# Reading a minibinder interface one substitution at a time

The starting design is a helical minibinder of 73 residues, set against a CoA-binding domain-containing protein from Dekkera bruxellensis.

Target sequence, possibly one domain of the protein: MPEAASLFFSRGRHYFVLGASSKEDKFGHKVLHWYIEQELPATPINPNATSKICGLPPADSLVSALTSFSDSQHSSISLSVVTPPDISYQEIKKAADSNKIFKIKSIWFQPGSYDDKVIDLCNSLGYSEDNKNLIYKGGVHFKIRSESKRLI

Starting binder: QSSFSSSSSSSERLEKQLEIFEKVLDEFRKDKDFSEEDESLLYMNMMSFFARNGFKLISAEELRKLLEDYLNQ

The two are predicted to dock like this:
Amino acid sequence: MPEAASLFFSRGRHYFVLGASSKEDKFGHKVLHWYIEQELPATPINPNATSKICGLPPADSLVSALTSFSDSQHSSISLSVVTPPDISYQEIKKAADSNKIFKIKSIWFQPGSYDDKVIDLCNSLGYSEDNKNLIYKGGVHFKIRSESKRLI
Amino acid sequence: QSSFSSSSSSSERLEKQLEIFEKVLDEFRKDKDFSEEDESLLYMNMMSFFARNGFKLISAEELRKLLEDYLNQ
């Protein structure tokens, strides 16, 4: 888990927040706001946005964000996902079908944003815990399992 | 700290840091109403700190301050 987090926050990364929201009570807002406070470069992705989100110009979709993103050697993308599982699946599938997924070097799924179908899709695309480029449950999965086994 | 690489001492420091993190997080769980989302974002915040500054052992006091700053935003 710490190795995967280190890869996710590698030097020179640009961050996408799929499911970013301008509504302060939404977790997608909290996640985007966190990137802003950390002074990390972030692009909010929300198909319903009509104006800036937290002062940042939004993209309509993961594909559109990837299409307009520069392929410079000093820019690689780490993706934070806060959409419901069906949307997470659809957006990642479209990016893969558009041959754009290679720009995303790490994916971090927040709680409630994934299911087995989403994870299986990611695995088929080369994202896995073993490759250190896929994080779900935010490291809590491993810690929760380890704590349960140690406590039991 | 970007040049710091994994070594045998890195593994031991990581284990100690995880123990400290677990203990402090348990204290916050007892005193605060944490959602699974809050814990996930808090974990991401801490991992970002370690990734950007290297795997430096952080005392429980320093960790509590970072977590409190997160909660008081």
């Amino acid at each position: 888990m710490p190795e995967a987090a280190s890869l996710f926050f590698s030097r020179g990364r640009h961050y996408f927040v799929l499911g970013a929201s301008s509504k302060e009570d939404k977790f997608g807002h909290k996640v985007l706001h966190w990137y802003i406070e950390q002074e990390l470069p972030a692009t909010p992705i929300n198909p319903n946005a009509t104006s800036k989100i937290c002062g940042l110009p939004p993209a309509d979709s993961l594909v559109s964000a990837l299409t307009s993103f520069s392929d410079s050697q000093h820019s690689s993308i780490s993706l934070s996902v806060v959409t419901p599982p069906d949307i997470s699946y659809q957006e990642i599938k479209k990016a893969a079908d558009s041959n754009k997924i290679f720009k995303i070097k790490s994916i971090w799924f927040q709680p409630g944003s994934y299911d087995d179908k989403v994870i299986d899709l990611c695995n088929s695309l080369g994202y896995s815990e073993d490759n250190k480029n896929l994080i779900y449950k935010g490291g809590v999965h491993f810690k929760i399992r380890s704590e349960s086994k140690r406590l039991i | 700290q970007s040049s710091f690489s994994s070594s045998s001492s890195s593994s031991e420091r990581l284990e100690k840091q995880l123990e400290i993190f677990e203990k402090v997080l348990d204290e916050f769980r007892k005193d605060k109403d944490f959602s699974e989302e809050d814990e996930s974002l808090l974990y991401m915040n801490m991992m970002s700190f370690f990734a950007r500054n290297g795997f430096k052992l952080i005392s429980a006091e320093e960790l509590r301050k970072l977590l409190e700053d997160y909660l008081n935003q």

The binder rests mainly on its second helix. Leu41, Tyr43, Met44 and Met47 cover a largely nonpolar patch that includes the target's Phe9, Phe27, Trp34 and Trp108. The binder's Ser40, Asn45 and Arg52 form hydrogen bonds with the target's Gln110, Trp34 and Gln38, respectively. From the first helix, Leu14 reaches the target's Pro2.

All structures and effects on binding described here come from computation, not experiment. Each variant is compared with the parent sequence, meaning the best design up to that point, and every substitution is in the binder.

## 1. Glu36→Ile

Does Glu36→Ile compromise recognition of the target?

Result: No, predicted recognition is essentially unaffected. In the second helix, Glu36 lies against the target's Pro111. Isoleucine keeps that contact and also reaches the target's Val140, but the added nonpolar contact brings no clear benefit. The parent sequence keeps Glu36.

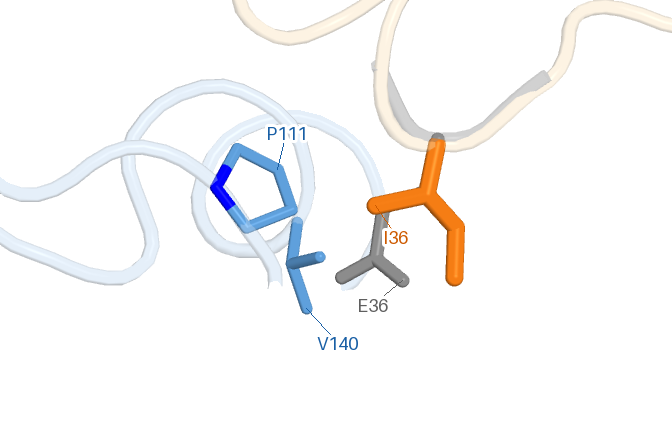
Glu36→Ile beside the target's Pro111 and Val140, with the old side chain gray, the new one orange and target residues blue. In every panel, a dashed line is a polar contact in that particular model; the discussion ignores those that don't recur across predictions.

## 2. Met44→Tyr

Is Met44→Tyr a good idea or a bad idea for binding?

Result: A bad idea; predicted binding drops sharply. Met44, midway along the second helix, nestles among the target's Phe9, Trp34 and Trp108. With tyrosine there, the complex cannot be modelled reliably. A rigid ring probably fits poorly where a flexible chain can bend around its aromatic neighbours. Met44 stays.

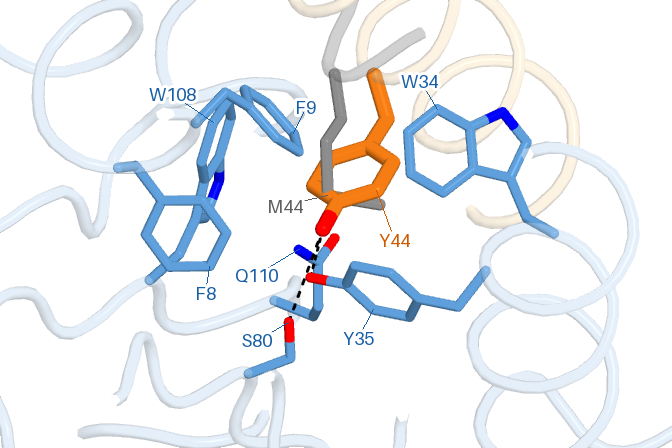
Met44→Tyr among the target's Phe9, Trp34, Tyr35 and Trp108.

## 3. Tyr70→Thr

Where does the Tyr70→Thr variant stand relative to the parent sequence in binding the target?

Result: Ahead of it, by prediction. Tyr70, in the third helix, has no consistent contact with the target, and threonine only grazes the target's Trp34. Elsewhere, the binder's Phe55 comes to rest on the target's Ser6. These small changes do not clearly explain the gain, which may be indirect. Thr70 is carried forward.

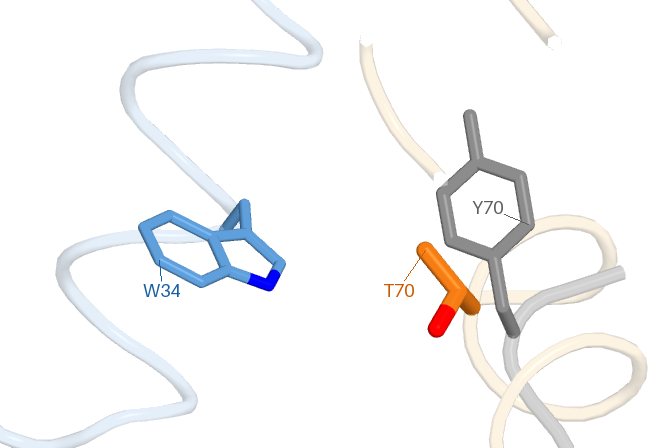
Tyr70→Thr and the target's Trp34.

## 4. Met44→Gln

Does Met44→Gln compromise recognition of the target?

Result: Yes, predicted recognition is severely compromised. No trustworthy arrangement emerges to replace the one holding Met44 among the target's aromatic rings. Glutamine resembles methionine in length and flexibility, but ends in a polar amide that is costly to bury. Together with the tyrosine variant, this suggests that the site needs both a pliable shape and nonpolar chemistry. Met44 is retained.

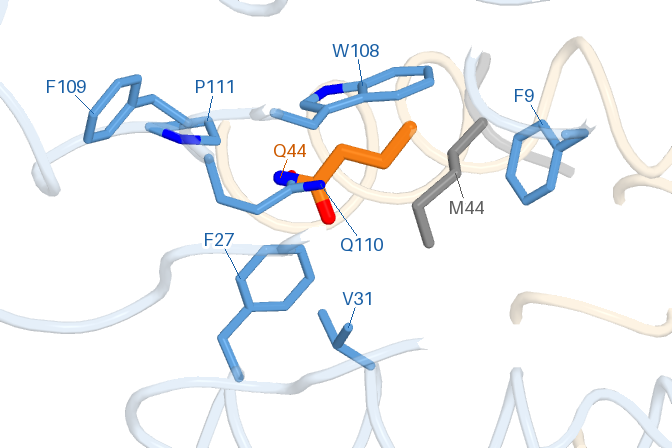
Met44→Gln, overlaid on the parent's pose, with the target's Phe9, Val31, Trp108 and Gln110.

## 5. Glu22→Asp

Good idea or bad idea for binding: Glu22→Asp?

Result: Neither, really; predicted binding holds steady. Glu22, in the first helix, has no lasting target contact. The shorter aspartate forms a salt bridge with the target's Arg145, and the binder's Leu14 picks up the target's Glu3. A salt bridge may yield little when water already serves both charges well. Glu22 remains.

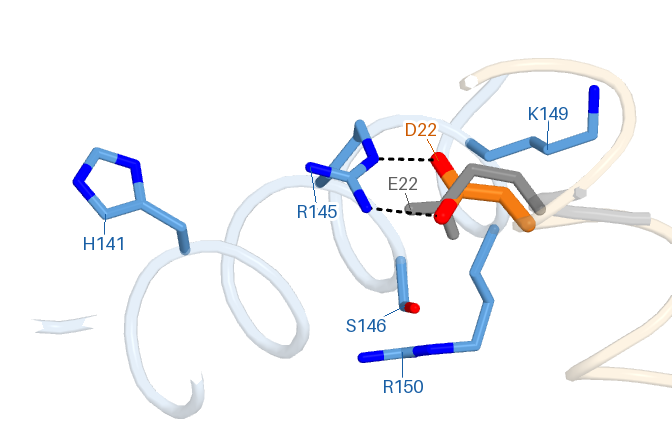
Glu22→Asp near the target's His141, Arg145 and Lys149.

## 6. Ala51→Arg

How does the Ala51→Arg variant compare with the parent sequence?

Result: It is predicted to fall far behind. Ala51, late in the second helix, sits against the target's Ser6, whereas arginine finds no stable partner. The binder moves, its Leu41 leaving the target's Trp34 and its Ser48 leaving the target's Phe9. New contacts with the target's Lys30 and Phe142 do not compensate. The long, charged side chain probably cannot be accommodated here, and Ala51 is kept.

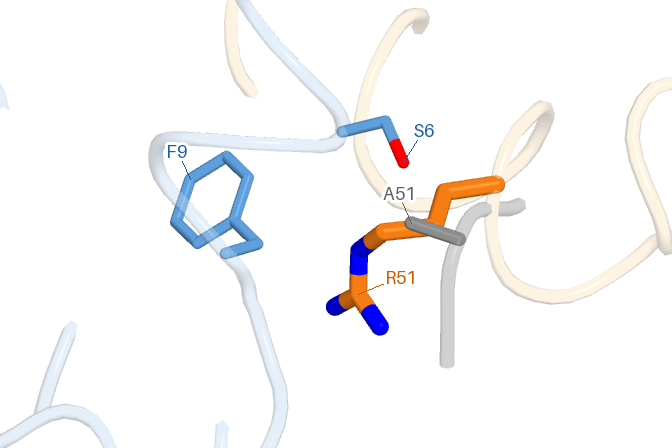
Ala51→Arg beside the target's Ser6 and Phe9.

## 7. Leu41→Gln

Does Leu41→Gln compromise recognition of the target?

Result: Yes, predicted recognition suffers greatly. Leu41, in the second helix, lies against the target's Phe27 and Trp34, and the glutamine variant has no dependable modelled placement. Leucine shields these rings from water, a job an amide is likely to do poorly. The parent sequence keeps Leu41.

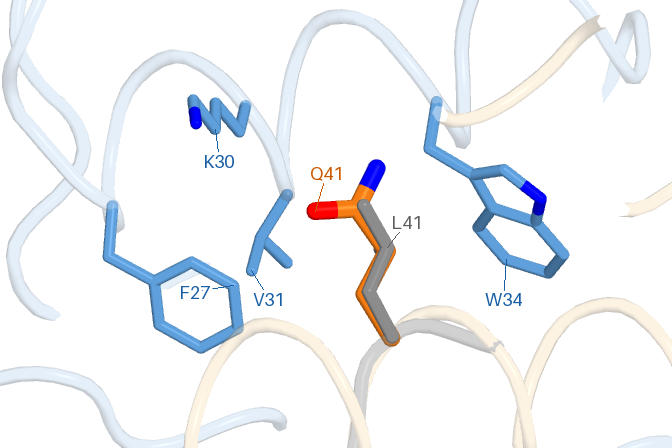
Leu41→Gln, overlaid on the parent's pose, with the target's Phe27, Lys30, Val31 and Trp34.

## 8. Tyr43→Gln

Is Tyr43→Gln a good or a bad idea for binding?

Result: A bad idea; predicted affinity falls. Tyr43, in the second helix, leans on the target's Trp108. Glutamine instead touches the target's Gly139 and hydrogen-bonds to the backbone of its Val140. The binder resettles, with Met47 taking up the Trp108 contact while Ala51 and Phe55 leave the target's Ser6. The new hydrogen bond apparently cannot replace the broad aromatic surface, so Tyr43 stays.

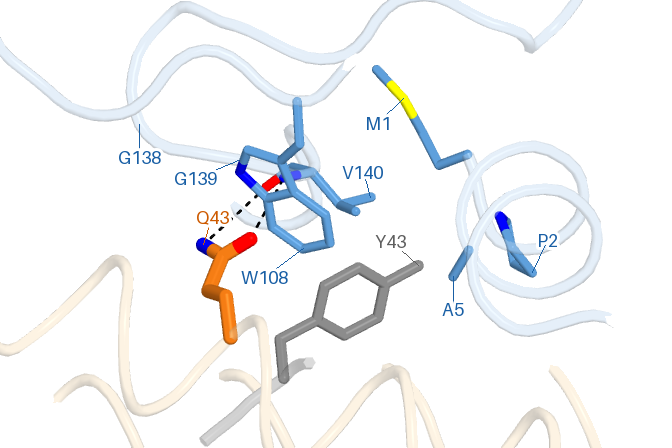
Tyr43→Gln with the target's Trp108, Gly139 and Val140.

## 9. Asn45→Trp

Where does Asn45→Trp stand against the parent sequence in binding?

Result: Behind it, in the prediction. Asn45, in the second helix, both touches and hydrogen-bonds to the target's Trp34. Tryptophan keeps the touch but loses the bond. The binder gains contacts with the target's Tyr35 and Phe9 while losing those with its Pro2 and Ser6. The missing hydrogen bond, the extra bulk or both could be responsible. Asn45 remains in the parent sequence.

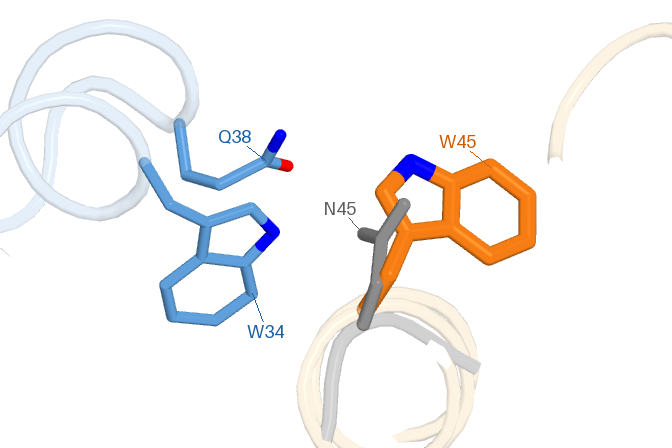
Asn45→Trp next to the target's Trp34 and Gln38.

## 10. Asn45→Thr

Does Asn45→Thr compromise recognition of the target?

Result: No, predicted recognition improves. Threonine preserves the hydrogen bond to the target's Trp34 with a compact side chain. The binder's Leu41, Met44 and Glu22 gain contacts with the target's Val31, Tyr35 and Lys143, respectively. The Ser6 contacts disappear here as they do with tryptophan, so their loss alone cannot explain that variant's decline. A small hydrogen-bonding residue may let its neighbours seat better. Thr45 joins Thr70 in the parent sequence.

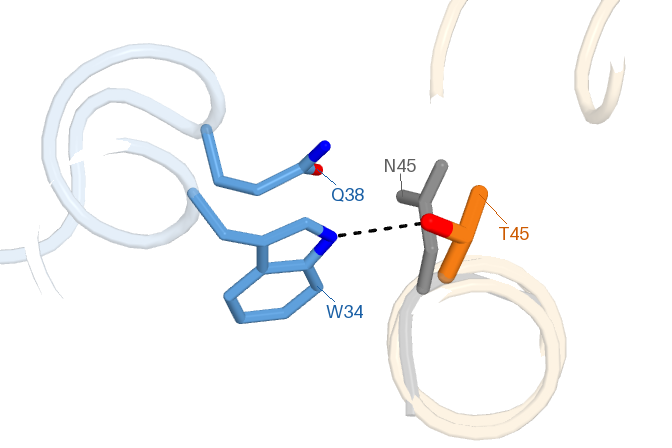
Asn45→Thr next to the target's Trp34 and Gln38.

## 11. Ser48→Thr

Good idea or bad idea for binding: Ser48→Thr?

Result: Neither; modelled binding stays about the same. Ser48, in the second helix, meets the target's Phe9 and Trp34, while threonine meets only Trp34. The binder also gives up its recent contacts with the target's Lys143 and Tyr35. The extra methyl group seems tolerable without being useful, and Ser48 is kept.

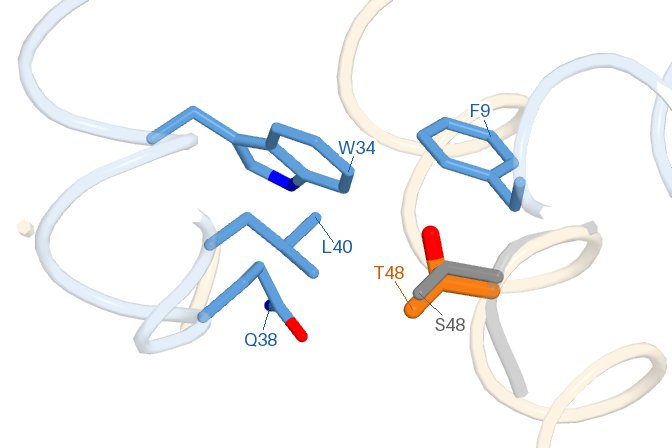
Ser48→Thr among the target's Phe9, Trp34, Gln38 and Leu40.

## 12. Ala51→Ser

Where does Ala51→Ser stand relative to the parent sequence?

Result: Level with it in predicted binding. Ala51 now only brushes the target's Ser6 and Phe9. Serine sits against Phe9 and hydrogen-bonds to its backbone, while the binder's Glu22 lets go of the target's Lys143. Set beside the arginine variant, this suggests that the position accepts some polarity if the side chain is small. Ala51 stays.

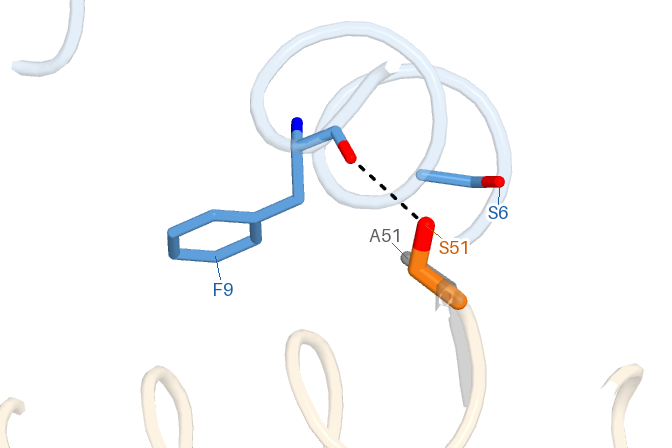
Ala51→Ser beside the target's Ser6 and Phe9.

## 13. Glu36→Lys

Does Glu36→Lys compromise recognition of the target?

Result: No, predicted recognition is about unchanged. Lysine lies against the target's Pro111 just as glutamate does, although the binder's Arg52 loses its hydrogen bond to the backbone of the target's Gln38. Acidic, basic and nonpolar residues all fare alike at position 36, so charge seems unimportant there. Glu36 is retained.

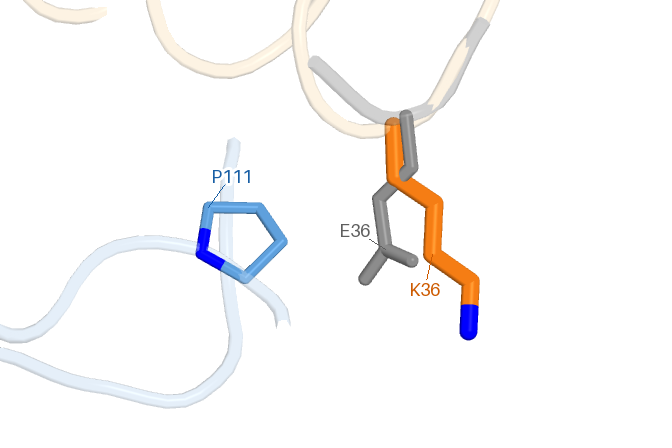
Glu36→Lys against the target's Pro111.

## 14. Met47→Ile

Is Met47→Ile a good idea or a bad idea for binding?

Result: A good idea; predicted affinity rises. Met47, in the second helix, touches the target's Pro2, Ala5 and Phe9. Isoleucine gives up Pro2, keeps the others and adds the target's Ser6 and Trp108. The binder's Leu14, Tyr43 and Arg52 also gain contacts with the target's Glu3, Ala5 and Leu40, respectively. The branched side chain plausibly fills the space between the target's first helix and Trp108 more snugly. Ile47 enters the parent sequence.

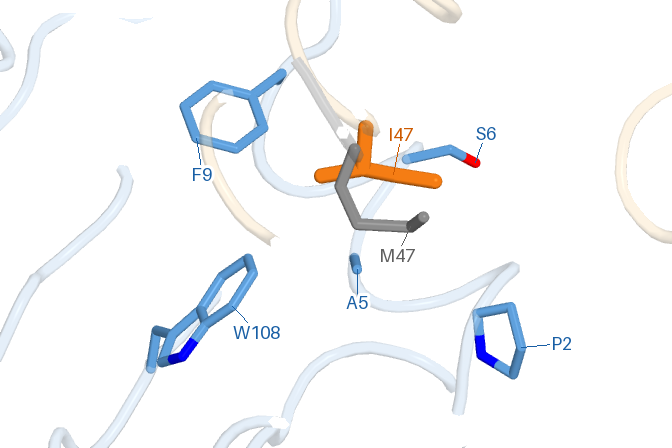
Met47→Ile among the target's Pro2, Ala5, Ser6, Phe9 and Trp108.

## 15. Glu19→Asp

How does Glu19→Asp compare with the parent sequence in binding?

Result: It is predicted to trail. Neither residue at this first-helix position holds a contact with the target, yet the binder changes position, and its Leu14 and Leu18 leave the target's Pro2. Direct contacts do not explain this. Aspartate favors helices less than glutamate does, so it might unsettle this one. Glu19 remains.

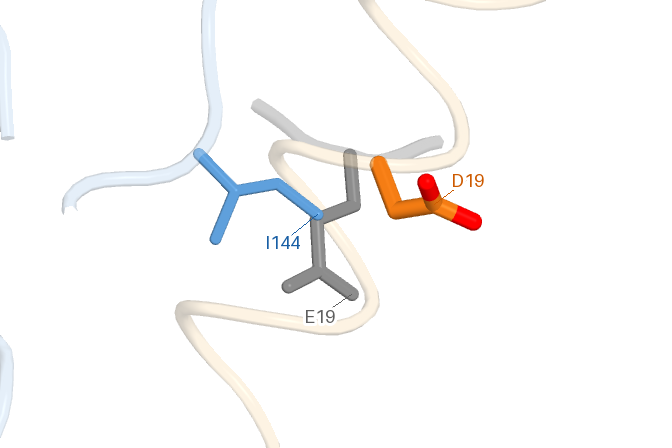
Glu19→Asp and the target's Ile144.

## 16. Glu39→Ile

Does Glu39→Ile compromise recognition of the target?

Result: Yes, predicted recognition is compromised. Glu39, in the second helix, rests on Gly139 in a target loop, and isoleucine loses that contact. The binder's first helix leaves the target's Pro2 and Glu3, forming hydrogen bonds to the backbone of the target's Val140 and Phe142 instead. A longer, polar side chain may suit this loop better. Glu39 is kept.

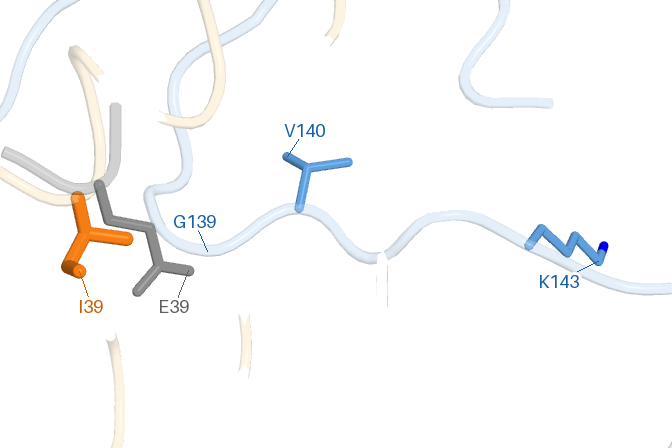
Glu39→Ile near the target's Gly139, Val140 and Lys143.

## 17. Glu37→Phe

Good idea or bad idea for binding: Glu37→Phe?

Result: Neither, really; predicted binding hardly changes. In the second helix, glutamate and phenylalanine both meet the target's Phe27 and Pro111. The ring finds no new partner, and glutamate's carbon chain may already supply the contact that matters. Glu37 stays.

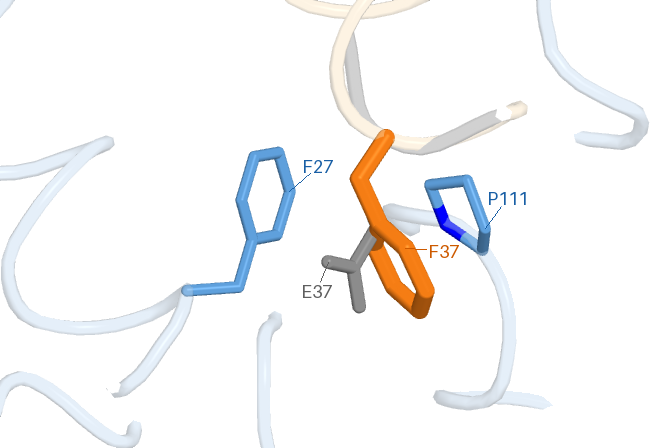
Glu37→Phe with the target's Phe27 and Pro111.

## 18. Leu14→Val

Where does the Leu14→Val variant stand relative to the parent sequence?

Result: Behind it in predicted binding. Leu14 reaches from the first helix to the target's Pro2 and Glu3, and valine holds neither, probably because it is too short. The binder's Ile47 picks up Pro2 but loses the target's Ser6 and Trp108, while Tyr43 leaves the target's Ala5. Leu14 is retained.

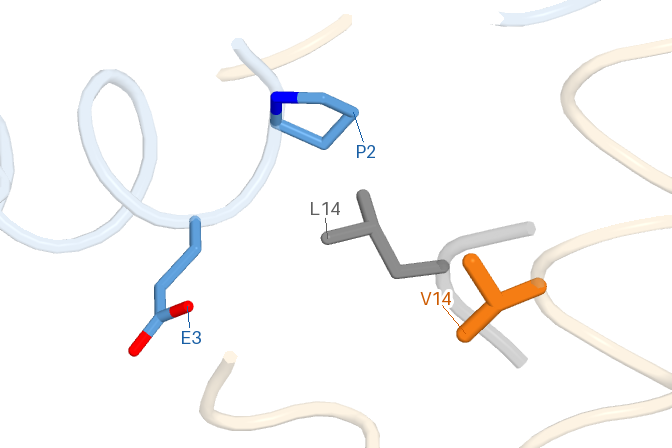
Leu14→Val beside the target's Pro2 and Glu3.

## 19. Arg52→Val

Does Arg52→Val compromise recognition of the target?

Result: Yes, predicted recognition is heavily compromised. Arg52, late in the second helix, hydrogen-bonds to the backbone of the target's Gln38 and lies along its Leu40. Valine does neither, and the binder's Leu14 and Leu18 also lose the target's Pro2. Since the Glu36→Lys variant loses the same hydrogen bond without clear cost, arginine's reach and packing probably matter too. Arg52 stays.

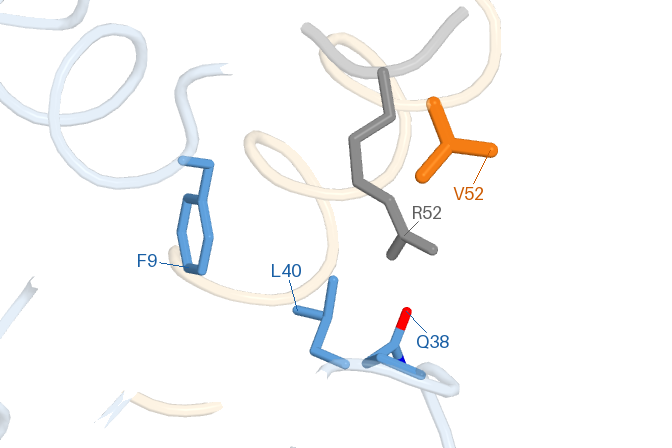
Arg52→Val near the target's Phe9, Gln38 and Leu40.

## The best design and what the target favors

The best design carries Asn45→Thr, Met47→Ile and Tyr70→Thr. It is predicted to bind far better than the starting design, and its interface is modelled with confidence.

Final binder: QSSFSSSSSSSERLEKQLEIFEKVLDEFRKDKDFSEEDESLLYMTMISFFARNGFKLISAEELRKLLEDTLNQ

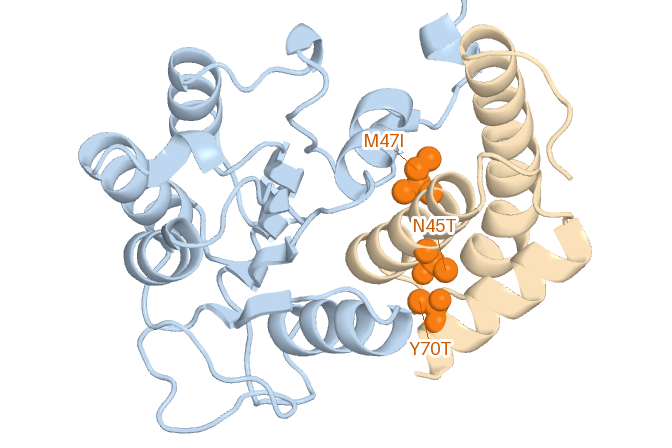
The final complex, with the target pale blue, the binder pale orange and side chains that differ from the start as orange spheres.

The predictions favor a helix that presents well-fitted hydrophobic side chains to the target's aromatic patch. The binder's Leu41 covers the target's Phe27, Val31 and Trp34, and its flexible Met44 fits among Trp34, Tyr35 and Trp108. An aromatic ring at binder position 43 and a branched isoleucine at 47 also meet Trp108 and tie it to the target's first helix. Glutamine is best avoided at 41, 43 and 44, as is tyrosine at 44.

Around this core, the predictions favor a compact hydrogen-bonding residue at binder position 45 for the target's Trp34, small residues at 48 and 51, and a long arginine at 52 for the target's Gln38 and Leu40. Tryptophan at 45, arginine at 51 and valine at 52 all weaken modelled binding.

Farther out, the predictions favor leucine's reach at binder position 14, glutamate at 19 and 39, and threonine over tyrosine at 70, although the reasons at 19 and 70 remain uncertain. Positions 22, 36 and 37 tolerate the substitutions tried, but an extra salt bridge or more nonpolar surface there brings no predicted gain.